Q: A tryptophan, with another one helical turn away, marks a site on the glutathione binding-like protein of Photobacterium phosphoreum. That protein is the target for a 64-residue minibinder.

Target: MADKYNDFISNDIISRTKTIEWLFYQASTEGTVFGAYGHFSTYHNDKIIDTYPRERYLKETIIVLNYINSELNNKLFLVENKYSIADIAMFPWIIWIINFYNIEDVIDMSIYSNITDWVARCCARPETIKGLDTYHYLNIKNNQ

Starting binder: DRRRREARELFELLKRIYRAQPTGNPFALAPLYEFKGLFPKDDELYPLVEEFLKEVEKAFEKRR

Modelled complex:
């Protein structure tokens, strides 16, 4: 239990604080921005008179992607180069916008190489694959 | 004992986070399922996390 808990979130006060900041970023910004984009692009696109909300949230999506990609520069994972709850909170949304919101129709995700490499690292973990299958993450396999 | 206190504090934080922003995306539940996996089934926190997961899942389904 103790070793698994340290793998989930660091004891170090600086790393723990950074991890909590990522949890808040996911809840306040990543999830809300990506979710709003999906709302206006995928779920309600045919009922919306004006394309402005979709275009606005696409711009906000790009801002979020730029931020995540920049934070991953020279890092394997979001905090201390160690897989943690910060990664668990953040990376599934990238998969979601690709597979369910078709973001690659409007954004060349290959320019975000830090993100794509990071997502691949997270998905390659055996525990991640098992968890993703449980929650209908079935479209996310490293080697089709 | 310090680790158990820290786990309880993290659980309180996770509860605040998930109650504040329900979403229709089931992938957002991944941190809660991973957090539950830290505890053996006979741990006092395990049933509490399980109860909270049911609460969040119900709220998330309303947002879909």
């Amino acid at each position: 239990m103790a070793d698994k808990y340290n793998d989930f979130i660091s004891n170090d006060i600086i790393s723990r604080t950074k991890t909590i900041e990522w949890l808040f970023y996911q809840a306040s910004t990543e999830g809300t921005v990506f979710g709003a984009y999906g709302h206006f692009s995928t779920y309600h696109n045919d009922k919306i008179i004006d394309t402005y909300p979709r275009e606005r949230y696409l711009k906000e999506t790009i801002i979020v992607l730029n931020y995540i990609n920049s934070e991953l520069n020279n890092k394997l994972f979001l905090v201390e180069n160690k897989y943690s709850i910060a990664d668990i909170a953040m990376f599934p949304w990238i998969i979601w916008i690709i597979n369910f919101y078709n973001i690659e129709d409007v954004i060349d995700m290959s320019i975000y190489s830090n993100i794509t490499d990071w997502v691949a690292r997270c998905c390659a973990r055996p525990e991640t694959i098992k968890g993703l299958d449980t929650y209908h993450y079935l479209n996310i396999k490293n080697n089709q | 004992d310090r680790r158990r206190r820290e786990a309880r504090e993290l659980f309180e934080l996770l509860k605040r986070i998930y109650r504040a922003q329900p979403t229709g995306n089931p992938f957002a539940l991944a941190p809660l399922y991973e957090f539950k996996g830290l505890f053996p089934k006979d741990d006092e926190l395990y049933p509490l996390v399980e109860e909270f997961l049911k609460e969040v899942e119900k709220a998330f389904e309303k947002r879909r």

What kind of evidence do we have?

A: Every structure and effect here is predicted, with no input from binding measurements. Each step changes the template, meaning the best design so far.

Q: If we introduce R2F and A30N, should we expect the binder to improve?

A: No, expect no meaningful change. The binder has no reliable placement with or without these changes in helices 1 and 2, so there are no contacts to compare. The start remains the template.

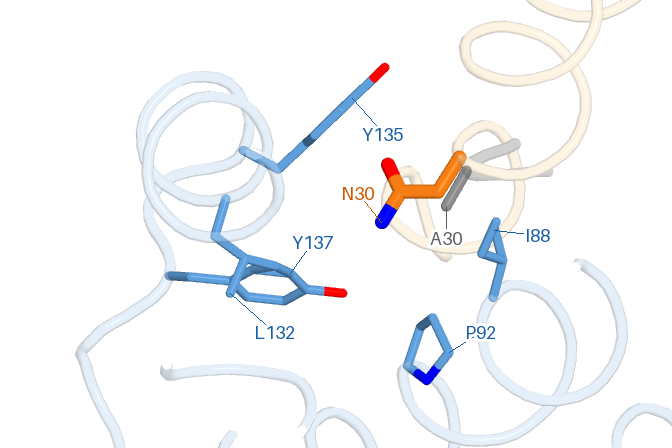
A30N near target Ile88, Pro92 and Tyr135, with the old side chain gray, the new one orange and target residues blue. Only one of the repeated predictions is pictured each time, with dashes for its possible hydrogen bonds; some don't hold up in repeat predictions, and the text doesn't count them.

Q: Do N25E and F27V make it a weaker binder?

A: No, a far stronger one is predicted, and a defined pose appears. Loop residue Glu25 hydrogen-bonds to target Tyr43 and Tyr101 and lies against Trp93 and Trp96. Val27, in helix 2, nestles against target Pro92 and both tryptophans. A carboxylate suits tyrosine hydroxyls, and compact valine plausibly fits among the rings. The changes share the credit and both enter the template.

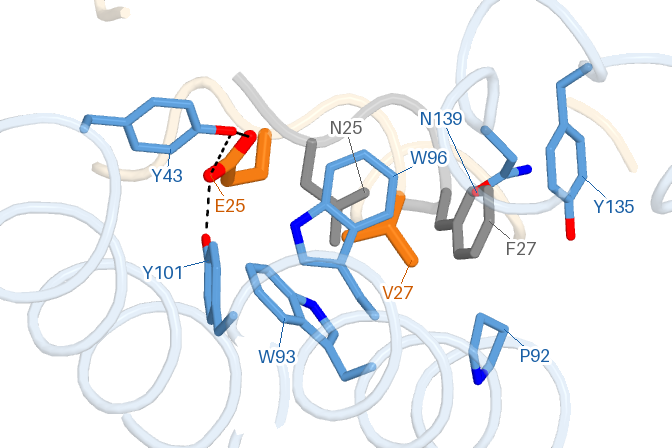
F27V and N25E with target Tyr43, Pro92, Trp93, Trp96 and Tyr101.

Q: Is the R3N, E6I, Y33M variant likely to gain or lose affinity?

A: Likely to lose it. In helix 1, Asn3 gives up arginine's salt bridge to target Asp3, and Ile6 trades a backbone hydrogen bond with target Tyr5 for packing against Ile9 and Arg16. Binder residue 33 moves from target Tyr135 to Thr134 and Tyr137. The lost polar links may outweigh the new packing. The template stays.

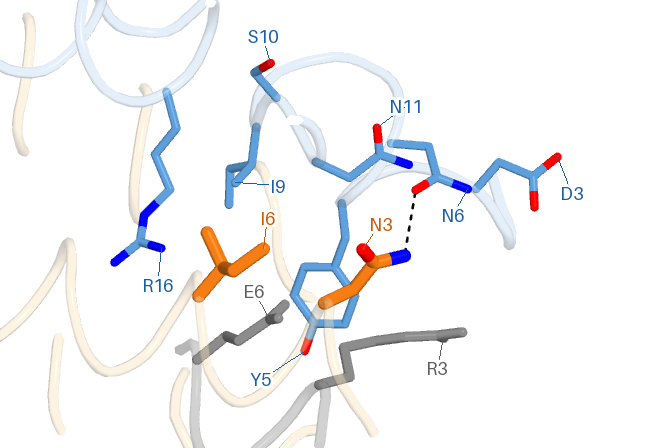
E6I and R3N with target Asp3, Tyr5, Ile9 and Arg16.

Q: Any binding penalty from E6K, I17V and L38E?

A: None; the prediction is a bonus, and all three are kept. The pose shifts. Binder Leu38 lies against target Lys4, Tyr5 and Phe8, whereas Glu38 keeps Phe8 and forms a salt bridge with Arg125. Binder residue 17 moves from target Phe24 to Leu23, and binder Glu9 pairs with target Arg16. The bridges may offset two like-charge approaches: binder Lys6 to target Arg16, and binder Glu38 to target Glu127.

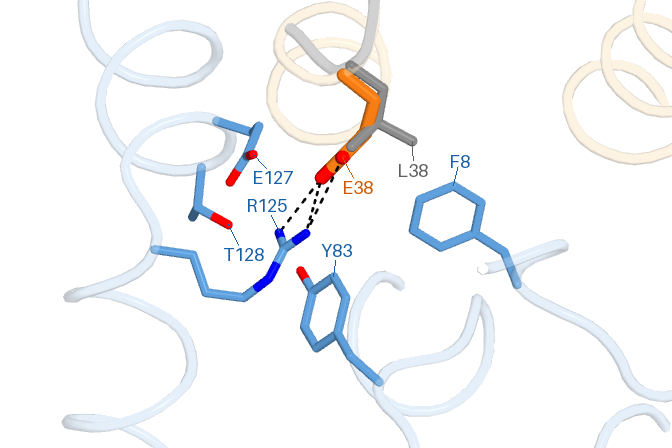
L38E with target Phe8, Arg125 and Glu127, the old binder overlaid on the new pose.

Q: Do V27E, Y33I and E38Q improve binding?

A: No, predicted binding is far worse, with no dependable pose, so they are dropped. Glu27 would bring charge against the target tryptophans, Ile33 removes a ring from beside target Tyr135, and neutral Gln38 cannot form the salt bridge. Any could contribute.

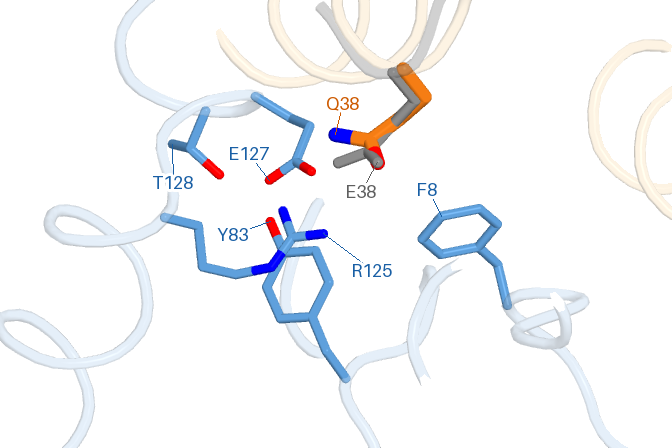
E38Q overlaid on the template's pose, near target Phe8, Arg125 and Glu127.

Q: Is E9M with L29R a gain, a loss or neutral?

A: A large predicted loss, so neither is kept. Binder Met9 forfeits the bridge to target Arg16, and helix 1 loses packing against target Ile85 and Ile88. Yet binder Arg29 keeps leucine's contact with target Tyr135 and adds a hydrogen bond, so the contacts only partly explain the drop.

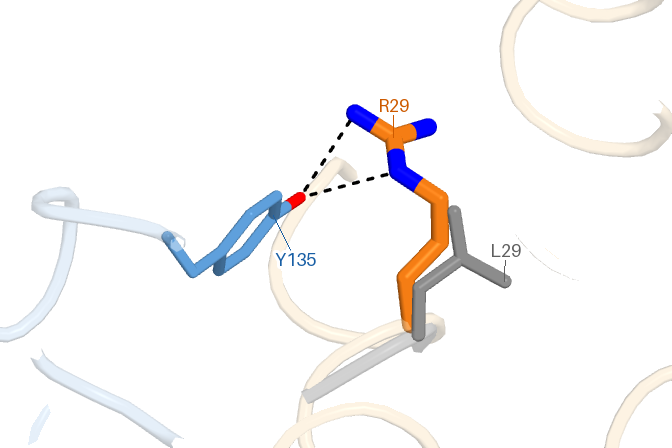
L29R beside target Tyr135.

Q: With L13W, P31V and E34F, should we expect improvement?

A: No, expect a steep decline and no trustworthy pose. In the template, which stays, Leu13 meets target Leu23 and Ile85, while Pro31 and Glu34 both meet target Ile88 and Pro92. The two large aromatic replacements may crowd these surfaces.

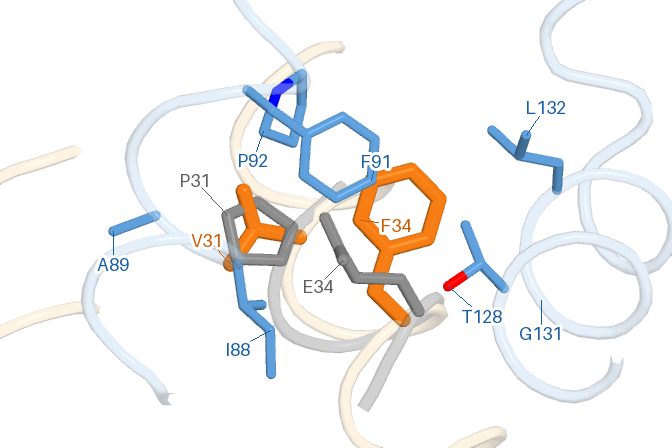
E34F and P31V with target Ile88, Phe91, Pro92 and Leu132.

Q: Do L14Q, P26I and F35I weaken the binder?

A: Yes, it is predicted to be far weaker, with no settled placement. The changes remove a leucine from beside target Ile88, a proline from target Trp96 and Tyr137, and a ring from target Phe8. Proline may also shape the start of helix 2. None is kept.

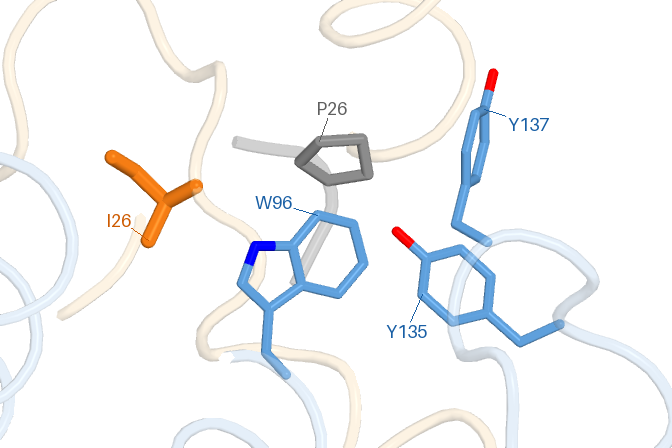
P26I overlaid on the template's pose, near target Trp96, Tyr135 and Tyr137.

Q: Is affinity likely to rise or fall with V17F, V27L and E38N?

A: Likely to fall sharply, so the template stands. The binder docks differently: residue 17 moves from target Leu23 to Ile88 and Phe91, Leu27 leaves the target tryptophans, and Asn38 exchanges target Arg125 for hydrogen bonds to Gly35 and Tyr101. The new contacts apparently cannot replace the old.

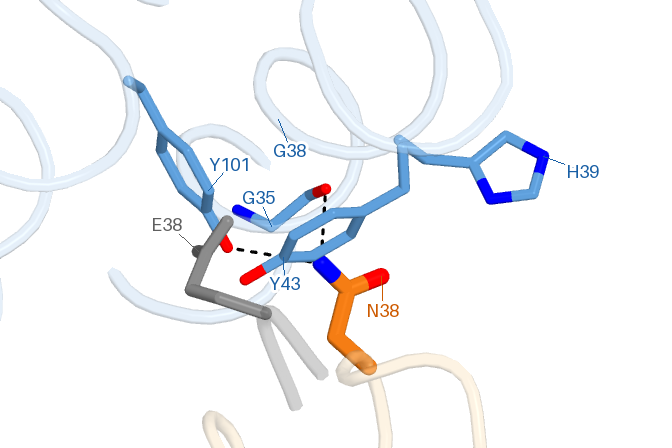
E38N with target Gly35, Tyr43 and Tyr101, the old binder overlaid on the new pose.

Q: Any penalty from E25I, L29F and Y33F?

A: Yes, a heavy predicted penalty, and the pose becomes uncertain. Binder Ile25 cannot make glutamate's hydrogen bonds to target Tyr43 and Tyr101, a plausible cause, though both phenylalanines also replace residues touching target Tyr135. All are discarded.

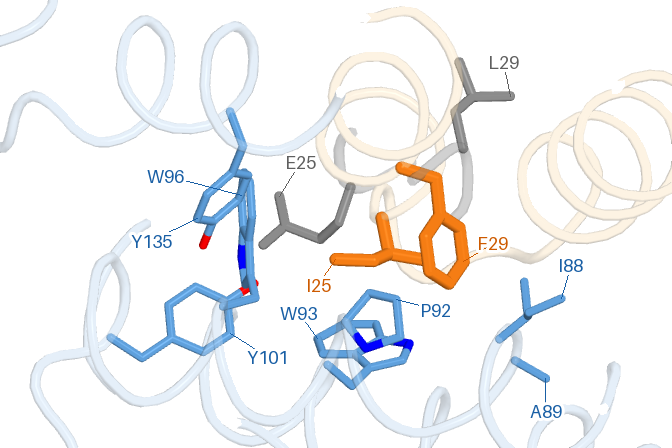
E25I and L29F with target Trp93, Trp96, Tyr101 and Tyr135.

Q: Do L10K, A30P and P31A improve binding?

A: No, modelled binding is much worse, without a clear pose. Lys10 would put charge where leucine meets target Phe8, Ile9 and Ile85. Moving the binder's proline one place earlier may distort helix 2 over target Pro92. The template is unchanged.

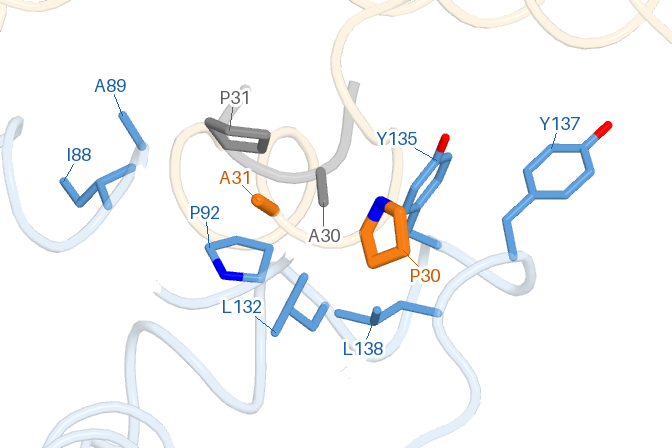
A30P and P31A overlaid on the template's pose, near target Ile88, Pro92 and Tyr135.

Q: How would you label Q21H, E34K and K41Y: gain, loss or neutral?

A: Loss, predicted to be large, with no reliable docking. The step replaces binder Gln21, which hydrogen-bonds to target Gln26 and Trp93, and reverses a charge beside target Phe91 and Leu132. Binder Lys41 has no lasting contact, so it seems a less likely cause. Nothing carries forward.

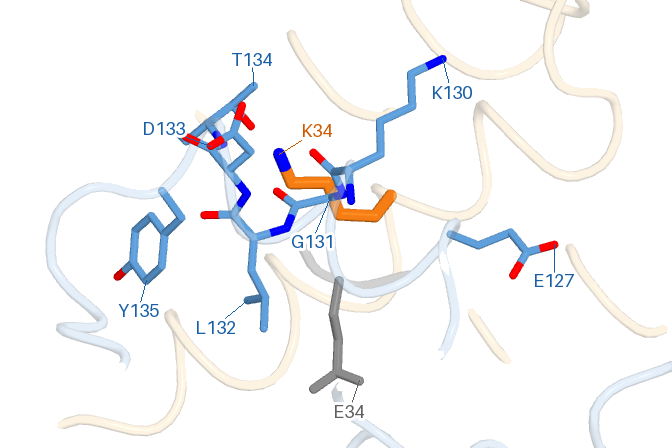
E34K overlaid on the template's pose, near target Lys130, Leu132 and Tyr135.

Q: Should we expect L10M and K41L to help?

A: No, expect a large decline and an unresolved pose, so both are dropped. Methionine may fit target Phe8, Ile9 and Ile85 less well than leucine, but the contacts do not explain so large an effect.

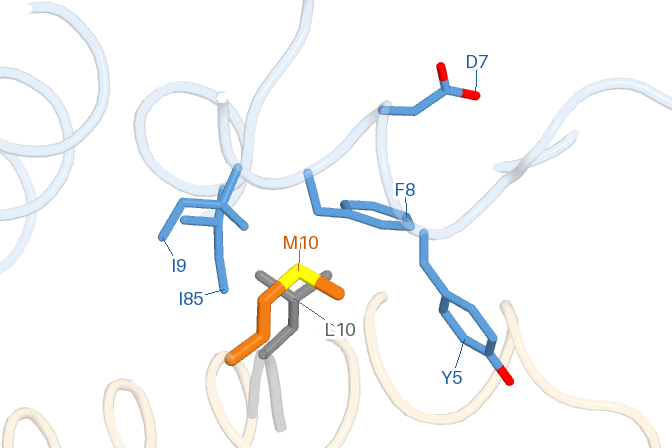
L10M with target Phe8, Ile9 and Ile85.

Q: Do V17T and E25L make a weaker binder?

A: Yes, weaker in the prediction, and the template stays. In a shifted pose, binder Thr17 keeps target Leu23 and adds a hydrogen bond to Gln26. Binder Leu25, however, holds none of glutamate's contacts with the target tyrosines and tryptophans, suggesting that a greasy side chain is not enough there.

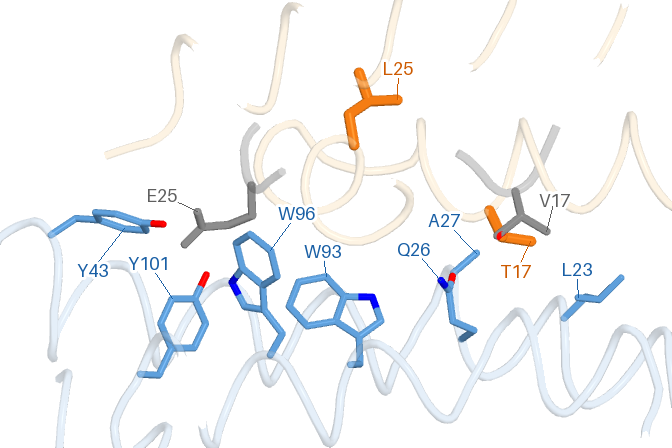
V17T and E25L with target Leu23, Gln26, Tyr43 and Tyr101.

Q: Is the R2E, A28V, E34I variant likely to gain or lose affinity?

A: Likely to gain, and it becomes the template. Ile34 replaces a carboxylate against target Ile88, Phe91 and Leu132, a nonpolar patch that plausibly prefers a medium-sized hydrocarbon. Binder Glu2 has no persistent partner and Val28 only grazes target Trp93, though no change is isolated. Binder Leu29, Phe60 and Glu61 also gain contact with target Tyr137.

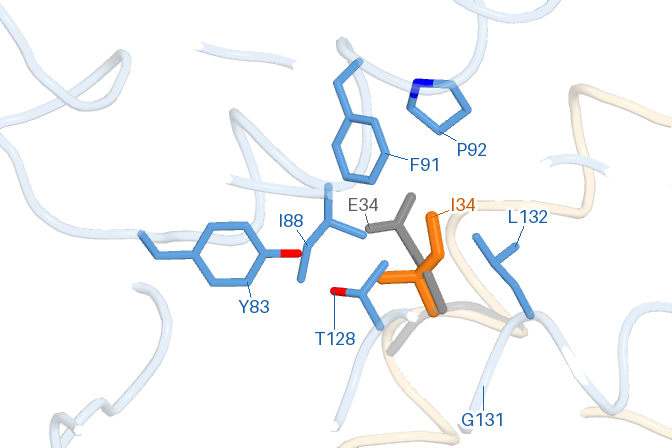
E34I with target Ile88, Phe91, Thr128 and Leu132.

Q: Any penalty from V17I, Q21W and P26F?

A: Yes, a severe one is expected, with no credible pose. Isoleucine at 17 is compatible with an earlier template's pose, so suspicion falls on the bulky rings: Trp21 replaces a hydrogen-bonding glutamine, and Phe26 may crowd target Trp96 and Tyr137. None is kept.

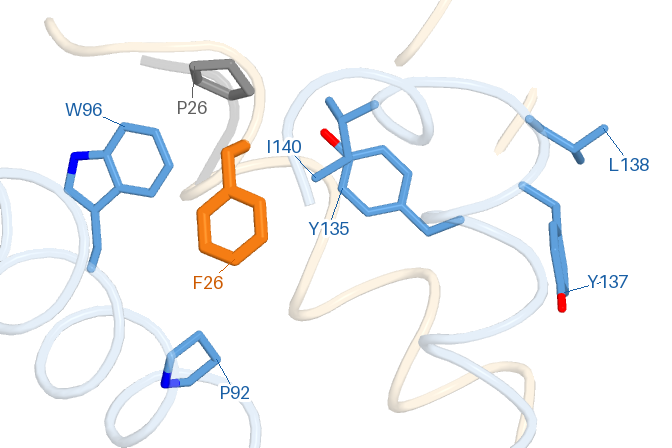
P26F with target Trp96, Tyr135 and Tyr137.

Q: Do E25L and P26W improve binding?

A: No, computed binding is far worse and the placement unreliable. The binder loses the carboxylate serving target Tyr43 and Tyr101, and tryptophan may not fit where proline meets target Trp96. The template holds.

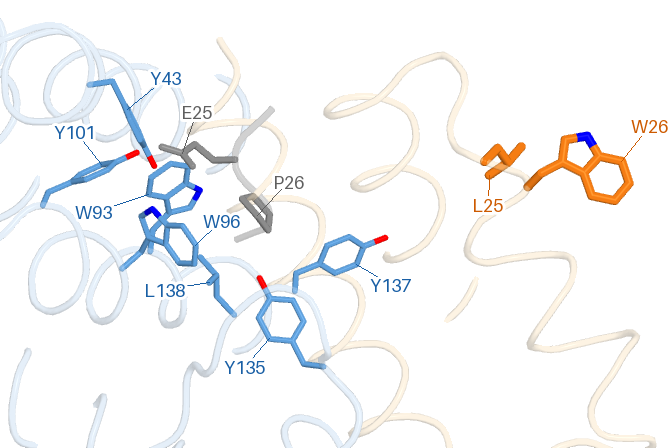
P26W and E25L overlaid on the template's pose, near target Tyr43, Trp96, Tyr101 and Tyr137.

Q: Gain, loss or neutral for P22L, K36R and P40Q?

A: A predicted gain, and all three are kept. Binder Lys36 only brushes target Thr134, whereas Arg36 hydrogen-bonds to it, perhaps through its longer reach. Loop residues Leu22 and Gln40 gain light contact with target Thr32 and Lys130, respectively. Helix 1 adds packing against target Leu23 and Phe24 but loses its bridge to Arg16, so the cause may be spread out.

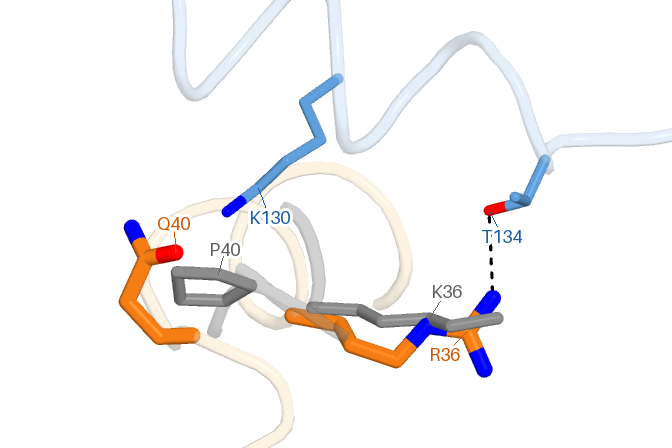
K36R and P40Q with target Lys130 and Thr134.

Q: Which design is best overall?

A: This template, predicted to bind far better than the start and with a confident interface. It carries R2E, E6K, I17V, P22L, N25E, F27V, A28V, E34I, K36R, L38E and P40Q.

Final binder: DERRRKARELFELLKRVYRAQLTGEPVVLAPLYIFRGEFQKDDELYPLVEEFLKEVEKAFEKRR

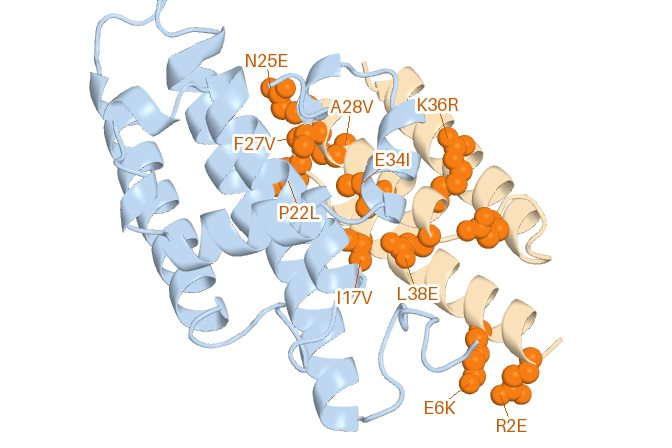
The final complex, with the target pale blue, the binder pale orange and side chains that differ from the start as orange spheres.

Q: What does this target want from a binder?

A: The predictions favor glutamate at binder position 25, bonding to target Tyr43 and Tyr101, followed by compact Pro26 and Val27 against target Trp96 and its neighbors. Along helix 2, they favor small Ala30 and Pro31 over target Pro92, and aliphatic Ile34 against target Phe91 and Leu132. Binder Leu10, Leu13, Leu14, Val17 and Phe35 cover the target's nonpolar Phe8, Leu23, Phe24 and Ile85. Polar partners complete the interface, with binder Gln21, Arg36 and Glu38 meeting target Gln26, Thr134 and Arg125, respectively.

The predictions disfavor hydrophobic replacements at binder position 25, large rings at 26 or 34, and charge at 10 or 27. Because the changes come in groups, each single-position preference is an inference.